# Mutating a nanobody against an SCP domain-containing protein

The target was an SCP domain-containing protein from Actinomycetota: MVLTAPQAVALKAPAEYAQQAVTSTNLQRSDNGLRTLADDKCLARAAVRQAKAMAAREEMFHQDIYAVLRKCRLREAGENVAYGFDTGASVVADGWMNSPEHRANILRSSYNRVGIGAVQAADGTWYAAQVFGRR

The starting nanobody, numbered sequentially rather than by an antibody scheme, was: QVQLVESGGGLVQAGGSLRLSCAASGFTRPPIATHWYRQAPGKEREWVAAIFAETGETHYADSVKGRFTISRDNAKNTVYLQMNSLKPEDTAVYYCNVVSWLTPSSVRAYWGQGTQVTVSS

Co-folded model of the target and the binder:
């Protein structure tokens, strides 16, 4: 029966979460007079790997951002992480933007690239990583 | 104001030696690593060597291993590249590159202006 969500919806949810977070990030930047960030495949891969690692360990921690800078050939790199927000819009608007250090990363004018990844842990909790760069 | 100034380049005959210096100033946080890169005319920039500030660990490209030594003088905030047994193919502009923390969750790479090394046969 189709009354329950199909399993394909569960596979789409991480990508939809990440897309919402990229959109919300760029809304916050535009509202603050800053250029939007280009969605970057290298940064997105780094963000997905980090979200997977945090979800598997059920722990928040930063990845090696120096390695990201090198691998993605960036002049600057930075990262925000979070857990416990059910949507990509909320992790940005209600979460990171309400934390001074995370907000500062989102509003750093020198960044021009972003990648976001999110993974739902076994207990249903979302873990998200937002990785910034300047090419 | 962060500044990286390379020096020590010049003209040398094959088999000779040079020591390059990368003097760093204006960093408010400790560096993570310093790299040397080089770029010969008409070629892409290539990585040469690295030293990690905390551990002192060093790494070298295969083309220079055994001939080049990277080292750091913490008191002078300066990284050196000792280049021995120089070959004409070592001719290039040599650049230092320092990656340092901006915050606990972000980093920035800085580049020097470069110093010319010319090895004649």
């Amino acid at each position: 029966m189709v009354l329950t969500a199909p399993q394909a919806v569960a596979l789409k949810a991480p990508a939809e979460y990440a897309q919402q977070a990229v959109t919300s990030t760029n809304l916050q930047r535009s509202d603050n007079g800053l250029r939007t960030l280009a969605d970057d495949k290298c940064l997105a891969r780094a963000a997905v790997r980090q979200a997977k690692a945090m979800a598997a360990r059920e722990e928040m921690f930063h990845q090696d951002i120096y390695a990201v800078l090198r691998k993605c050939r960036l002049r600057e790199a930075g990262e925000n992480v979070a857990y416990g927000f059910d949507t990509g819009a909320s992790v940005v608007a209600d979460g990171w933007m309400n934390s001074p250090e995370h907000r500062a990363n989102i509003l750093r004018s020198s960044y021009n690239r972003v990648g976001i990844g999110a993974v739902q842990a076994a207990d249903g909790t979302w873990y998200a990583a937002q990785v910034f760069g300047r090419r | 104001q962060v500044q990286l100034v390379e020096s020590g380049g010049g003209l040398v005959q094959a088999g000779g030696s040079l020591r390059l210096s990368c003097a760093a100033s204006g960093f408010t946080r400790p560096p993570i690593a310093t790299h040397w890169y080089r770029q010969a005319p008409g070629k892409e920039r290539e990585w040469v060597a690295a030293i990690f500030a905390e551990t002192g660990e060093t790494h070298y490209a295969d083309s220079v291993k055994g001939r080049f030594t990277i080292s750091r003088d913490n008191a002078k905030n300066t990284v050196y590249l000792q280049m021995n047994s120089l070959k004409p193919e070592d001719t290039a502009v040599y650049y230092c590159n320092v990656v340092s923390w901006l915050t606990p969750s972000s980093v920035r790479a800085y580049w020097g202006q470069g110093t010319q090394v010319t090895v004649s046969s």

Every structure here was computed, and every binding outcome was inferred from those models rather than measured.

1. V107Y, in the binder's CDR3, ranked far worse than the starting design. The valine had nestled against target I65 and L69, on a helix, and A77, on a strand, while its backbone hydrogen bonded to that of A77. With tyrosine, the binder could not be placed reliably on the target. A large ring with a polar tip probably did not fit this hydrophobic niche, and valine was kept.

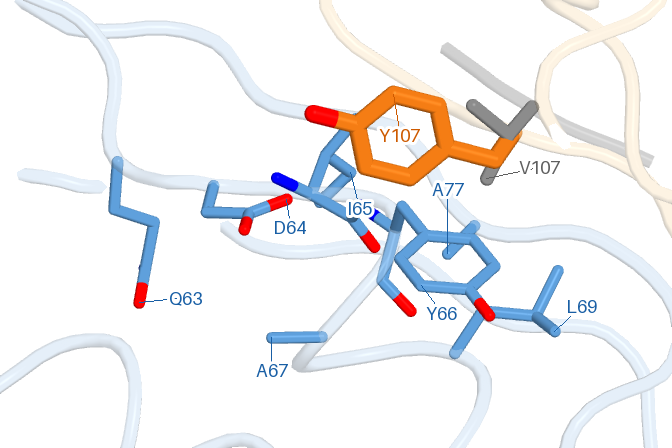
V107Y overlaid on the earlier design's pose near target I65, Y66, L69 and A77, with the old side chain gray, the new one orange and target residues blue. Only one of the repeated predictions is pictured each time, with dashes for its possible hydrogen bonds; the text follows the consensus of the predictions, so the two can differ.

2. F52M, in CDR2, was predicted to bind more tightly than the starting design. Both phenylalanine and methionine lay against target Y66, and elsewhere binder A109 gained a contact with target R75. Methionine is hydrophobic but more flexible than an aromatic ring, so it may have let the binder settle more comfortably around Y66. This variant became the best design so far.

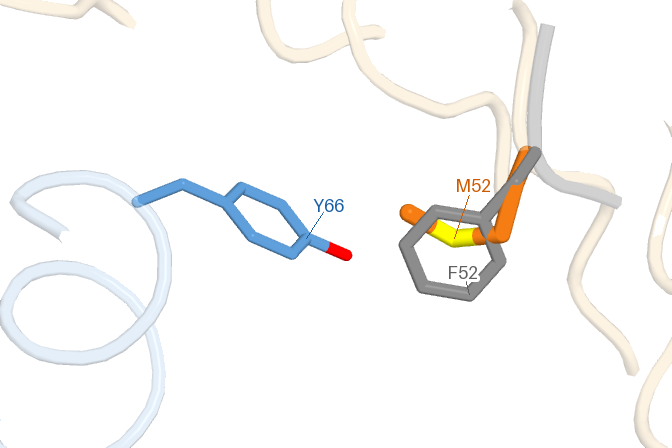
F52M beside target Y66.

3. R29G, in CDR1, ranked about the same as the best design so far. Neither arginine nor glycine made a lasting contact with the target, which was consistent with a long, charged side chain being dispensable here. The mutation was not carried forward.

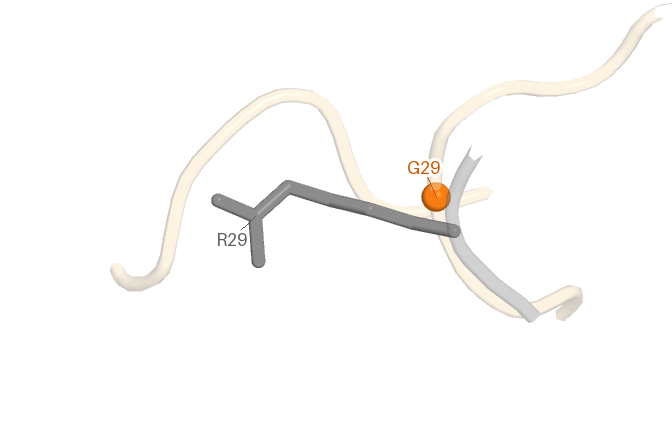
R29G, with no target residue near enough to be drawn.

4. P31I, also in CDR1, was computed to be favorable. The position had no steady partner on the target before or after, so the contacts did not explain the gain. Proline restricts the backbone, and replacing it might have helped the neighboring binder residues I32 and A33 meet target Y66. P31I joined F52M in the best design so far.

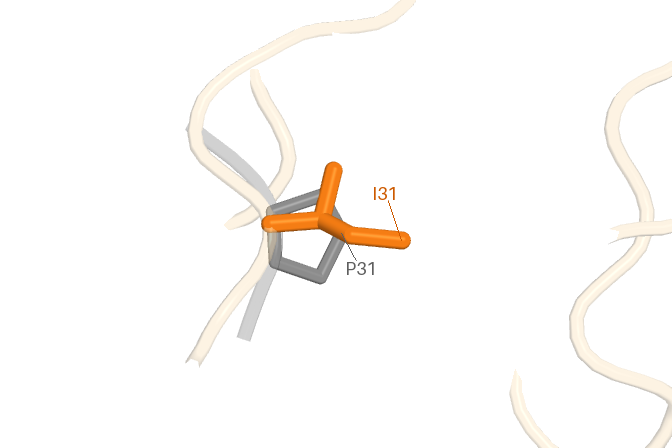
P31I, with no target residue within drawing range.

5. V99G, in CDR3, was predicted to be advantageous. Valine had rested against target Y66 and L69, whereas glycine only grazed Y66, so the gain came despite less direct contact. Removing the side chain may have made room for the target helix or allowed CDR3 to take a better shape. The mutation was carried forward alongside F52M and P31I.

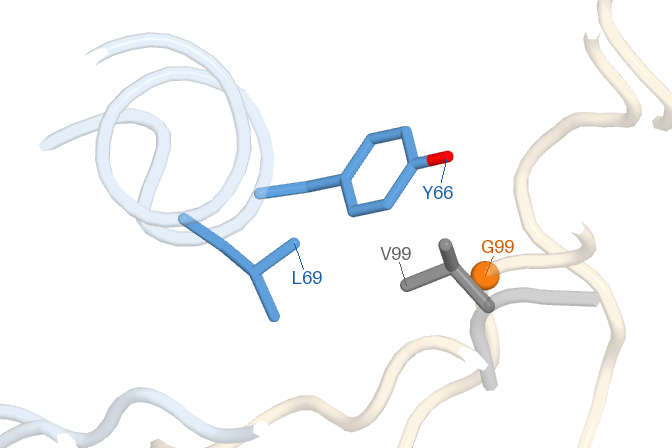
V99G next to target Y66 and L69.

6. V107L, in CDR3, was predicted to bind far more weakly than the best design so far. In that design, valine touched target I65, Y66, L69 and A77 and kept its backbone hydrogen bond with A77. The leucine variant yielded no dependable binding geometry. Because leucine is also hydrophobic, the likely problem was its longer reach or different branching. Valine stayed.

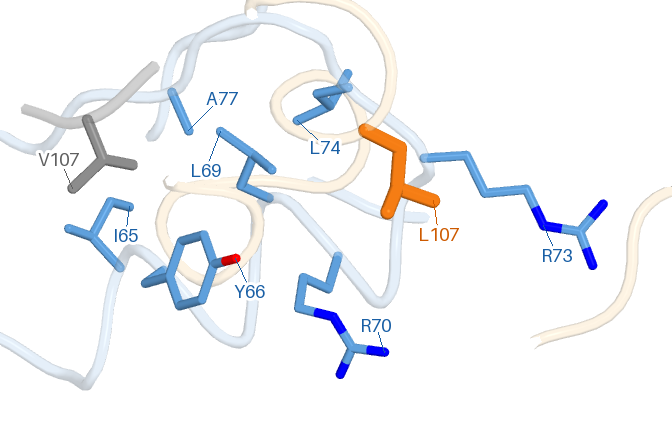
V107L superimposed on the earlier design's pose, among target residues including I65, Y66, L69 and A77.

7. I32L, in CDR1, was computed to be strongly unfavorable and was dropped. Leucine still met target Y66, as isoleucine had, but binder W101 in CDR3 lost its contact with target I65. The two side chains are isomers, so the result suggested that the shape of residue 32 helped to position the nearby CDR3 loop.

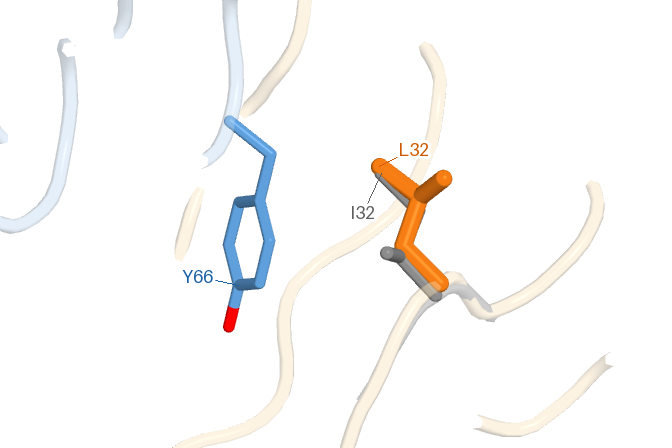
I32L alongside target Y66.

8. S106G, in CDR3, ranked far worse than the best design so far. Serine had lightly brushed target A77, G78, N105 and Y111, and glycine remained in faint contact only with A77 and G78. Binder L102 gained a contact with target E76, and binder R108 was no longer near the like-charged target R108, but these apparent benefits did not rescue the variant. Glycine may have loosened the stretch of CDR3 that paired with the target strand. Serine was retained.

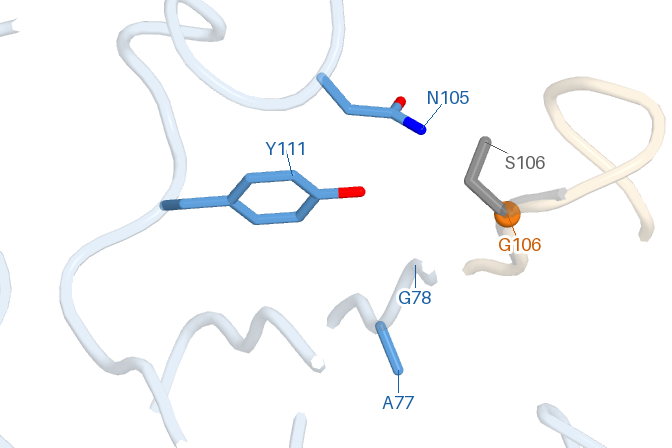
S106G with target A77, G78, N105 and Y111.

9. E57I, in CDR2, was predicted to be tolerated, with no clear gain or loss. Neither residue engaged the target consistently, which probably explained why trading a negative charge for a hydrophobic group mattered so little. The best design so far kept its glutamate.

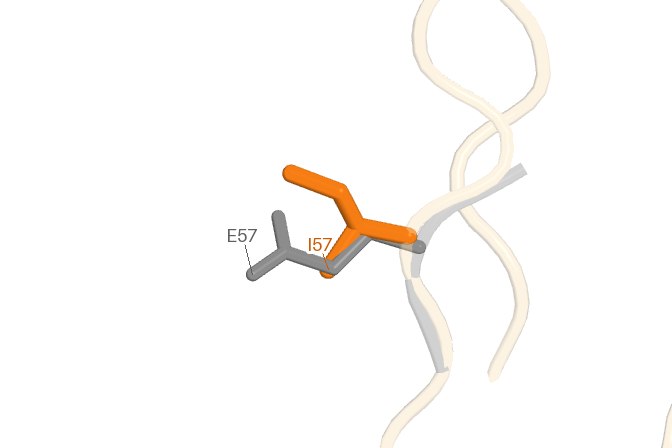
E57I, with no target residue close enough to appear.

10. V107F, in CDR3, was predicted to be severely damaging and was discarded. Where valine had fitted between target A77 and the helix bearing I65, Y66 and L69, phenylalanine left the binder without a trustworthy placement. Phenylalanine lacks tyrosine's hydroxyl, so that polar group alone could not account for the earlier result. The simplest inference from tyrosine, leucine and phenylalanine together was that the niche had little room beyond valine.

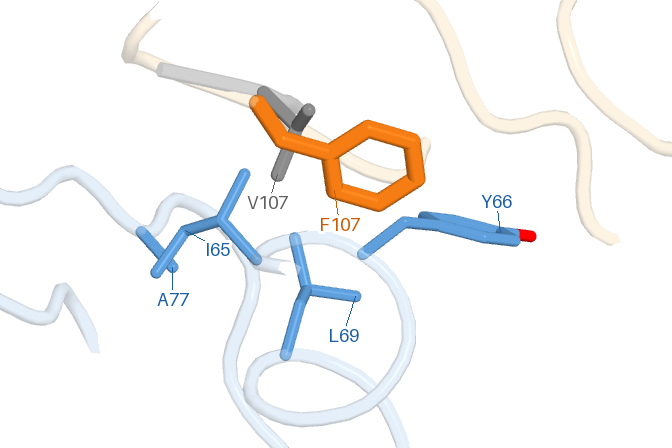
V107F laid onto the earlier design's pose beside target I65, Y66, L69 and A77.

11. S106L, in CDR3, was predicted to bind much more weakly. In place of serine's glancing contacts, leucine leaned on the target loop residues R108 and Y111. Meanwhile binder H35 lost its hydrogen bond to target R70. Accommodating the larger side chain may have shifted the binder enough to disturb another part of the interface, and the mutation was not kept.

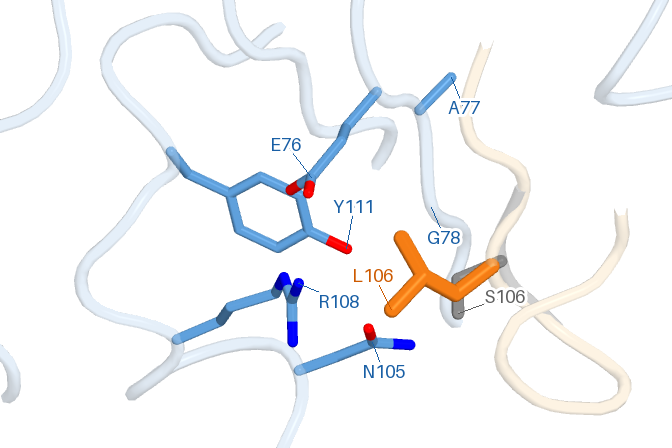
S106L near target residues including G78, N105, R108 and Y111.

12. S105K, in CDR3, ranked far below the best design so far. Serine had formed a backbone hydrogen bond with target E79 and also hydrogen bonded to target N105. Lysine kept the backbone bond, touched target H62 and H102, and formed a salt bridge with target E101, while binder L102 gained contact with target E76. The bond to N105 disappeared, however. That loss, or the cost of confining a long charged chain, may have outweighed the new interactions, and serine stayed.

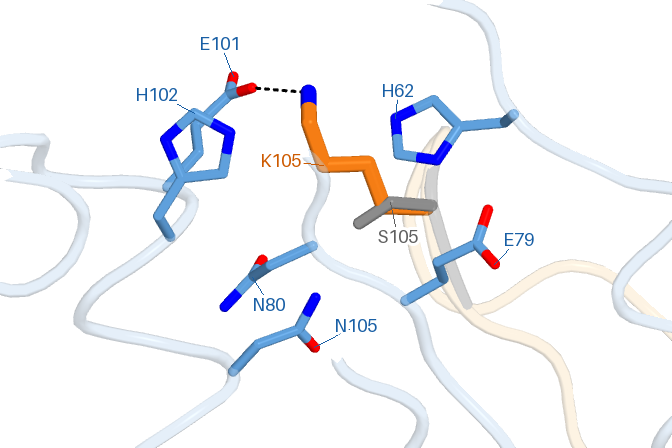
S105K among target H62, E79, E101, H102 and N105.

13. S106T, in CDR3, was computed to be highly unfavorable and was set aside. Threonine sat more firmly against target G78 than serine had and hydrogen bonded to target N105, and binder R108 no longer lay close to target R108. These contacts looked helpful and did not explain the outcome. One possibility was that even an added methyl group strained the fit of this segment against the target strand.

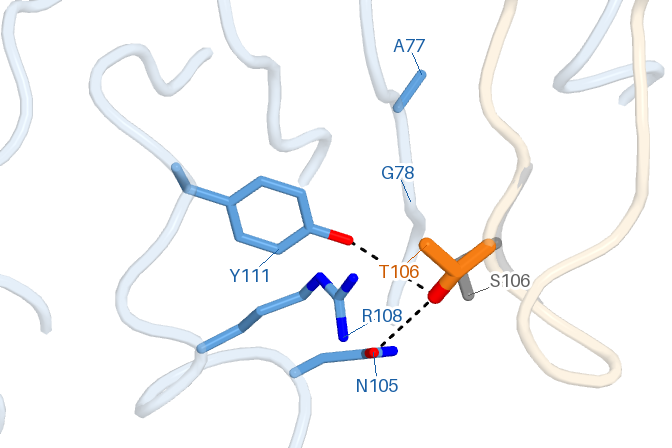
S106T facing target A77, G78, N105, R108 and Y111.

14. H35F, in CDR1, ranked worse than the best design so far. Histidine had hydrogen bonded to target Y66 and R70 as well as lying against R70. Phenylalanine touched both residues, but its ring has no nitrogen atoms with which to make those bonds. This part of the helix appeared to favor a polar partner, and histidine was kept.

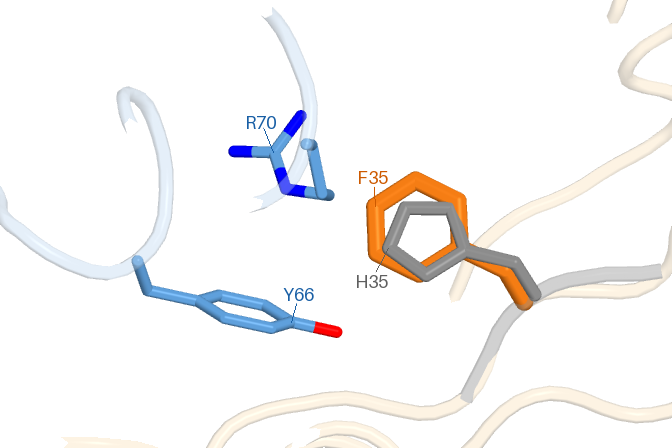
H35F beside target Y66 and R70.

15. S106D, in CDR3, was predicted to be very damaging. Serine's light contacts with target A77, G78, N105 and Y111 gave way to an uncertain binding arrangement, so no new contacts could be read. A carboxylate may have been costly to fit into this space, even with target R108 nearby. Serine remained, and the results with glycine, leucine, threonine and aspartate suggested a need for a small, neutral residue less flexible than glycine.

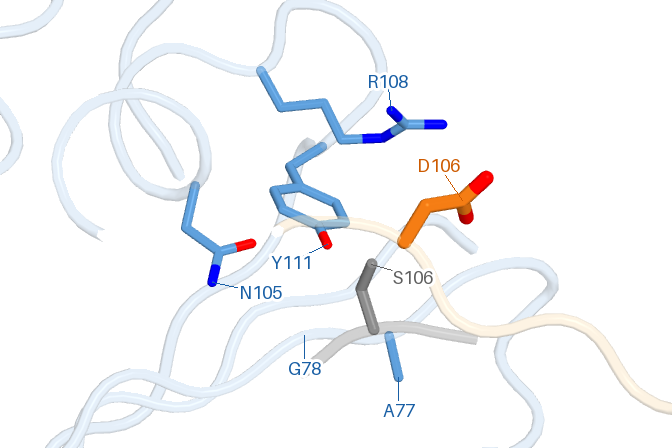
S106D with target A77, G78, N105, R108 and Y111.

16. G99Y, in CDR3, was predicted to bind more weakly than the best design so far. Glycine had scarcely reached target Y66, whereas tyrosine pressed against Y66, L69 and R70 and hydrogen bonded to R70. Binder A109 also exchanged its contact with target L69 for one with target R75. Since valine and tyrosine both made more contact than glycine and both ranked worse, bulk here probably interfered with how the rest of CDR3 sat. Glycine was retained.

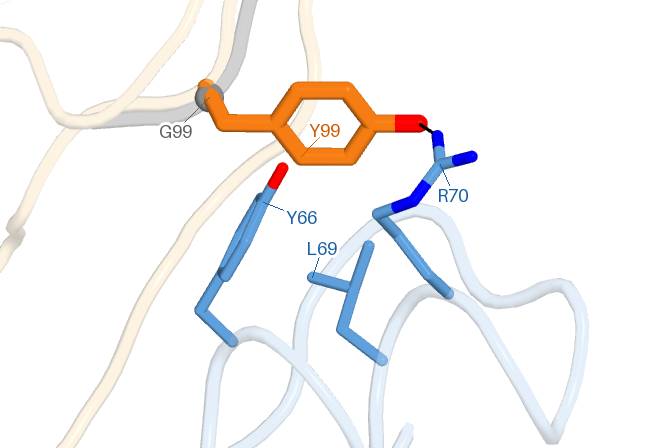
G99Y next to target Y66, L69 and R70.

17. A33I, in CDR1, was computed to be strongly unfavorable. Alanine and isoleucine both contacted target Y66, so the contacts alone gave no reason for the drop. A bulky, branched side chain may have crowded a ring that a methyl group already reached. Alanine stayed in place.

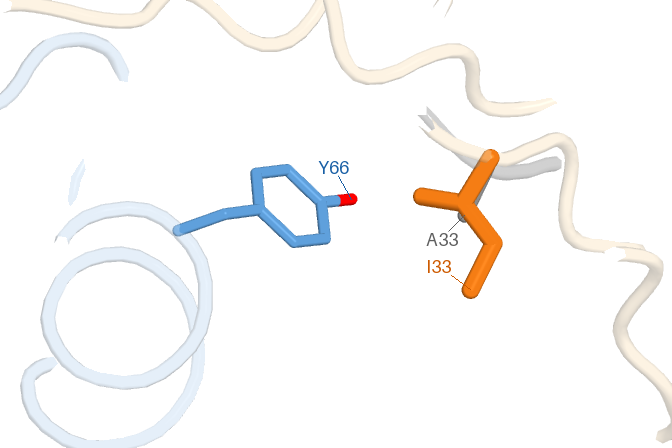
A33I alongside target Y66.

18. S105H, in CDR3, ranked worse and was not adopted. Histidine preserved the backbone hydrogen bond with target E79 and lay against target H62, but it lacked serine's hydrogen bond to target N105. Lysine had given up the same bond, which supported the inference that a small polar residue able to meet N105 suited this position better than a larger one.

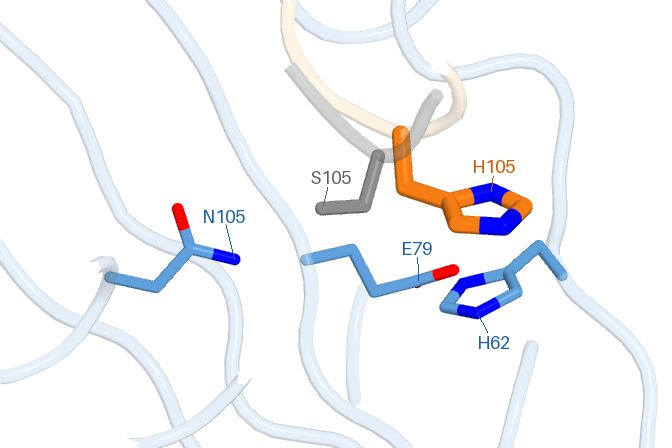
S105H near target H62, E79 and N105.

The best design overall carried P31I, F52M and V99G, had a confidently predicted interface, and ranked far better than the start. Its sequence was: QVQLVESGGGLVQAGGSLRLSCAASGFTRPIIATHWYRQAPGKEREWVAAIMAETGETHYADSVKGRFTISRDNAKNTVYLQMNSLKPEDTAVYYCNVGSWLTPSSVRAYWGQGTQVTVSS

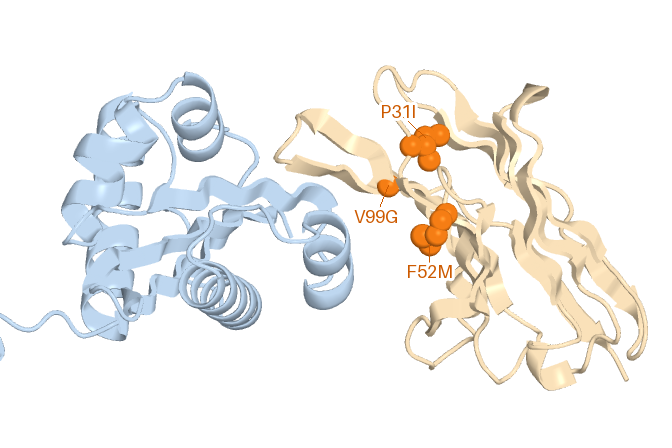
The whole final complex, with the target pale blue, the binder pale orange and the mutated residues I31, M52 and G99 as orange spheres.

The predictions favored a binder that engaged both the target helix spanning I65 to R70 and the target strand from R75 to E79. On the helix, binder I32 and A33 met Y66, binder W101 covered I65, and binder H35 and Y37 hydrogen bonded to R70, with H35 also bonding to Y66. Along the strand, the backbones of binder S105, V107 and A109 paired with those of E79, A77 and R75, respectively, and binder R108 formed a salt bridge with E76. Binder Y37, W101, R108 and A109 were never mutated, so their importance rested on modelled contacts alone.

Among the side chains tried, the models preferred compact, hydrophobic valine at binder position 107, small polar serines at 105 and 106, isoleucine at 32, alanine at 33 and a hydrogen-bonding histidine at 35. They also favored glycine at 99, flexible methionine at 52 and isoleucine over proline at 31, although none of these was among the main contacts of the final interface. The mutations at 29 and 57 made little difference. The predictions argued against enlarging residues 33, 99 or 105 to 107, placing glycine at 106, or trading hydrogen bonds to target Y66, R70 and N105 for additional side-chain contact.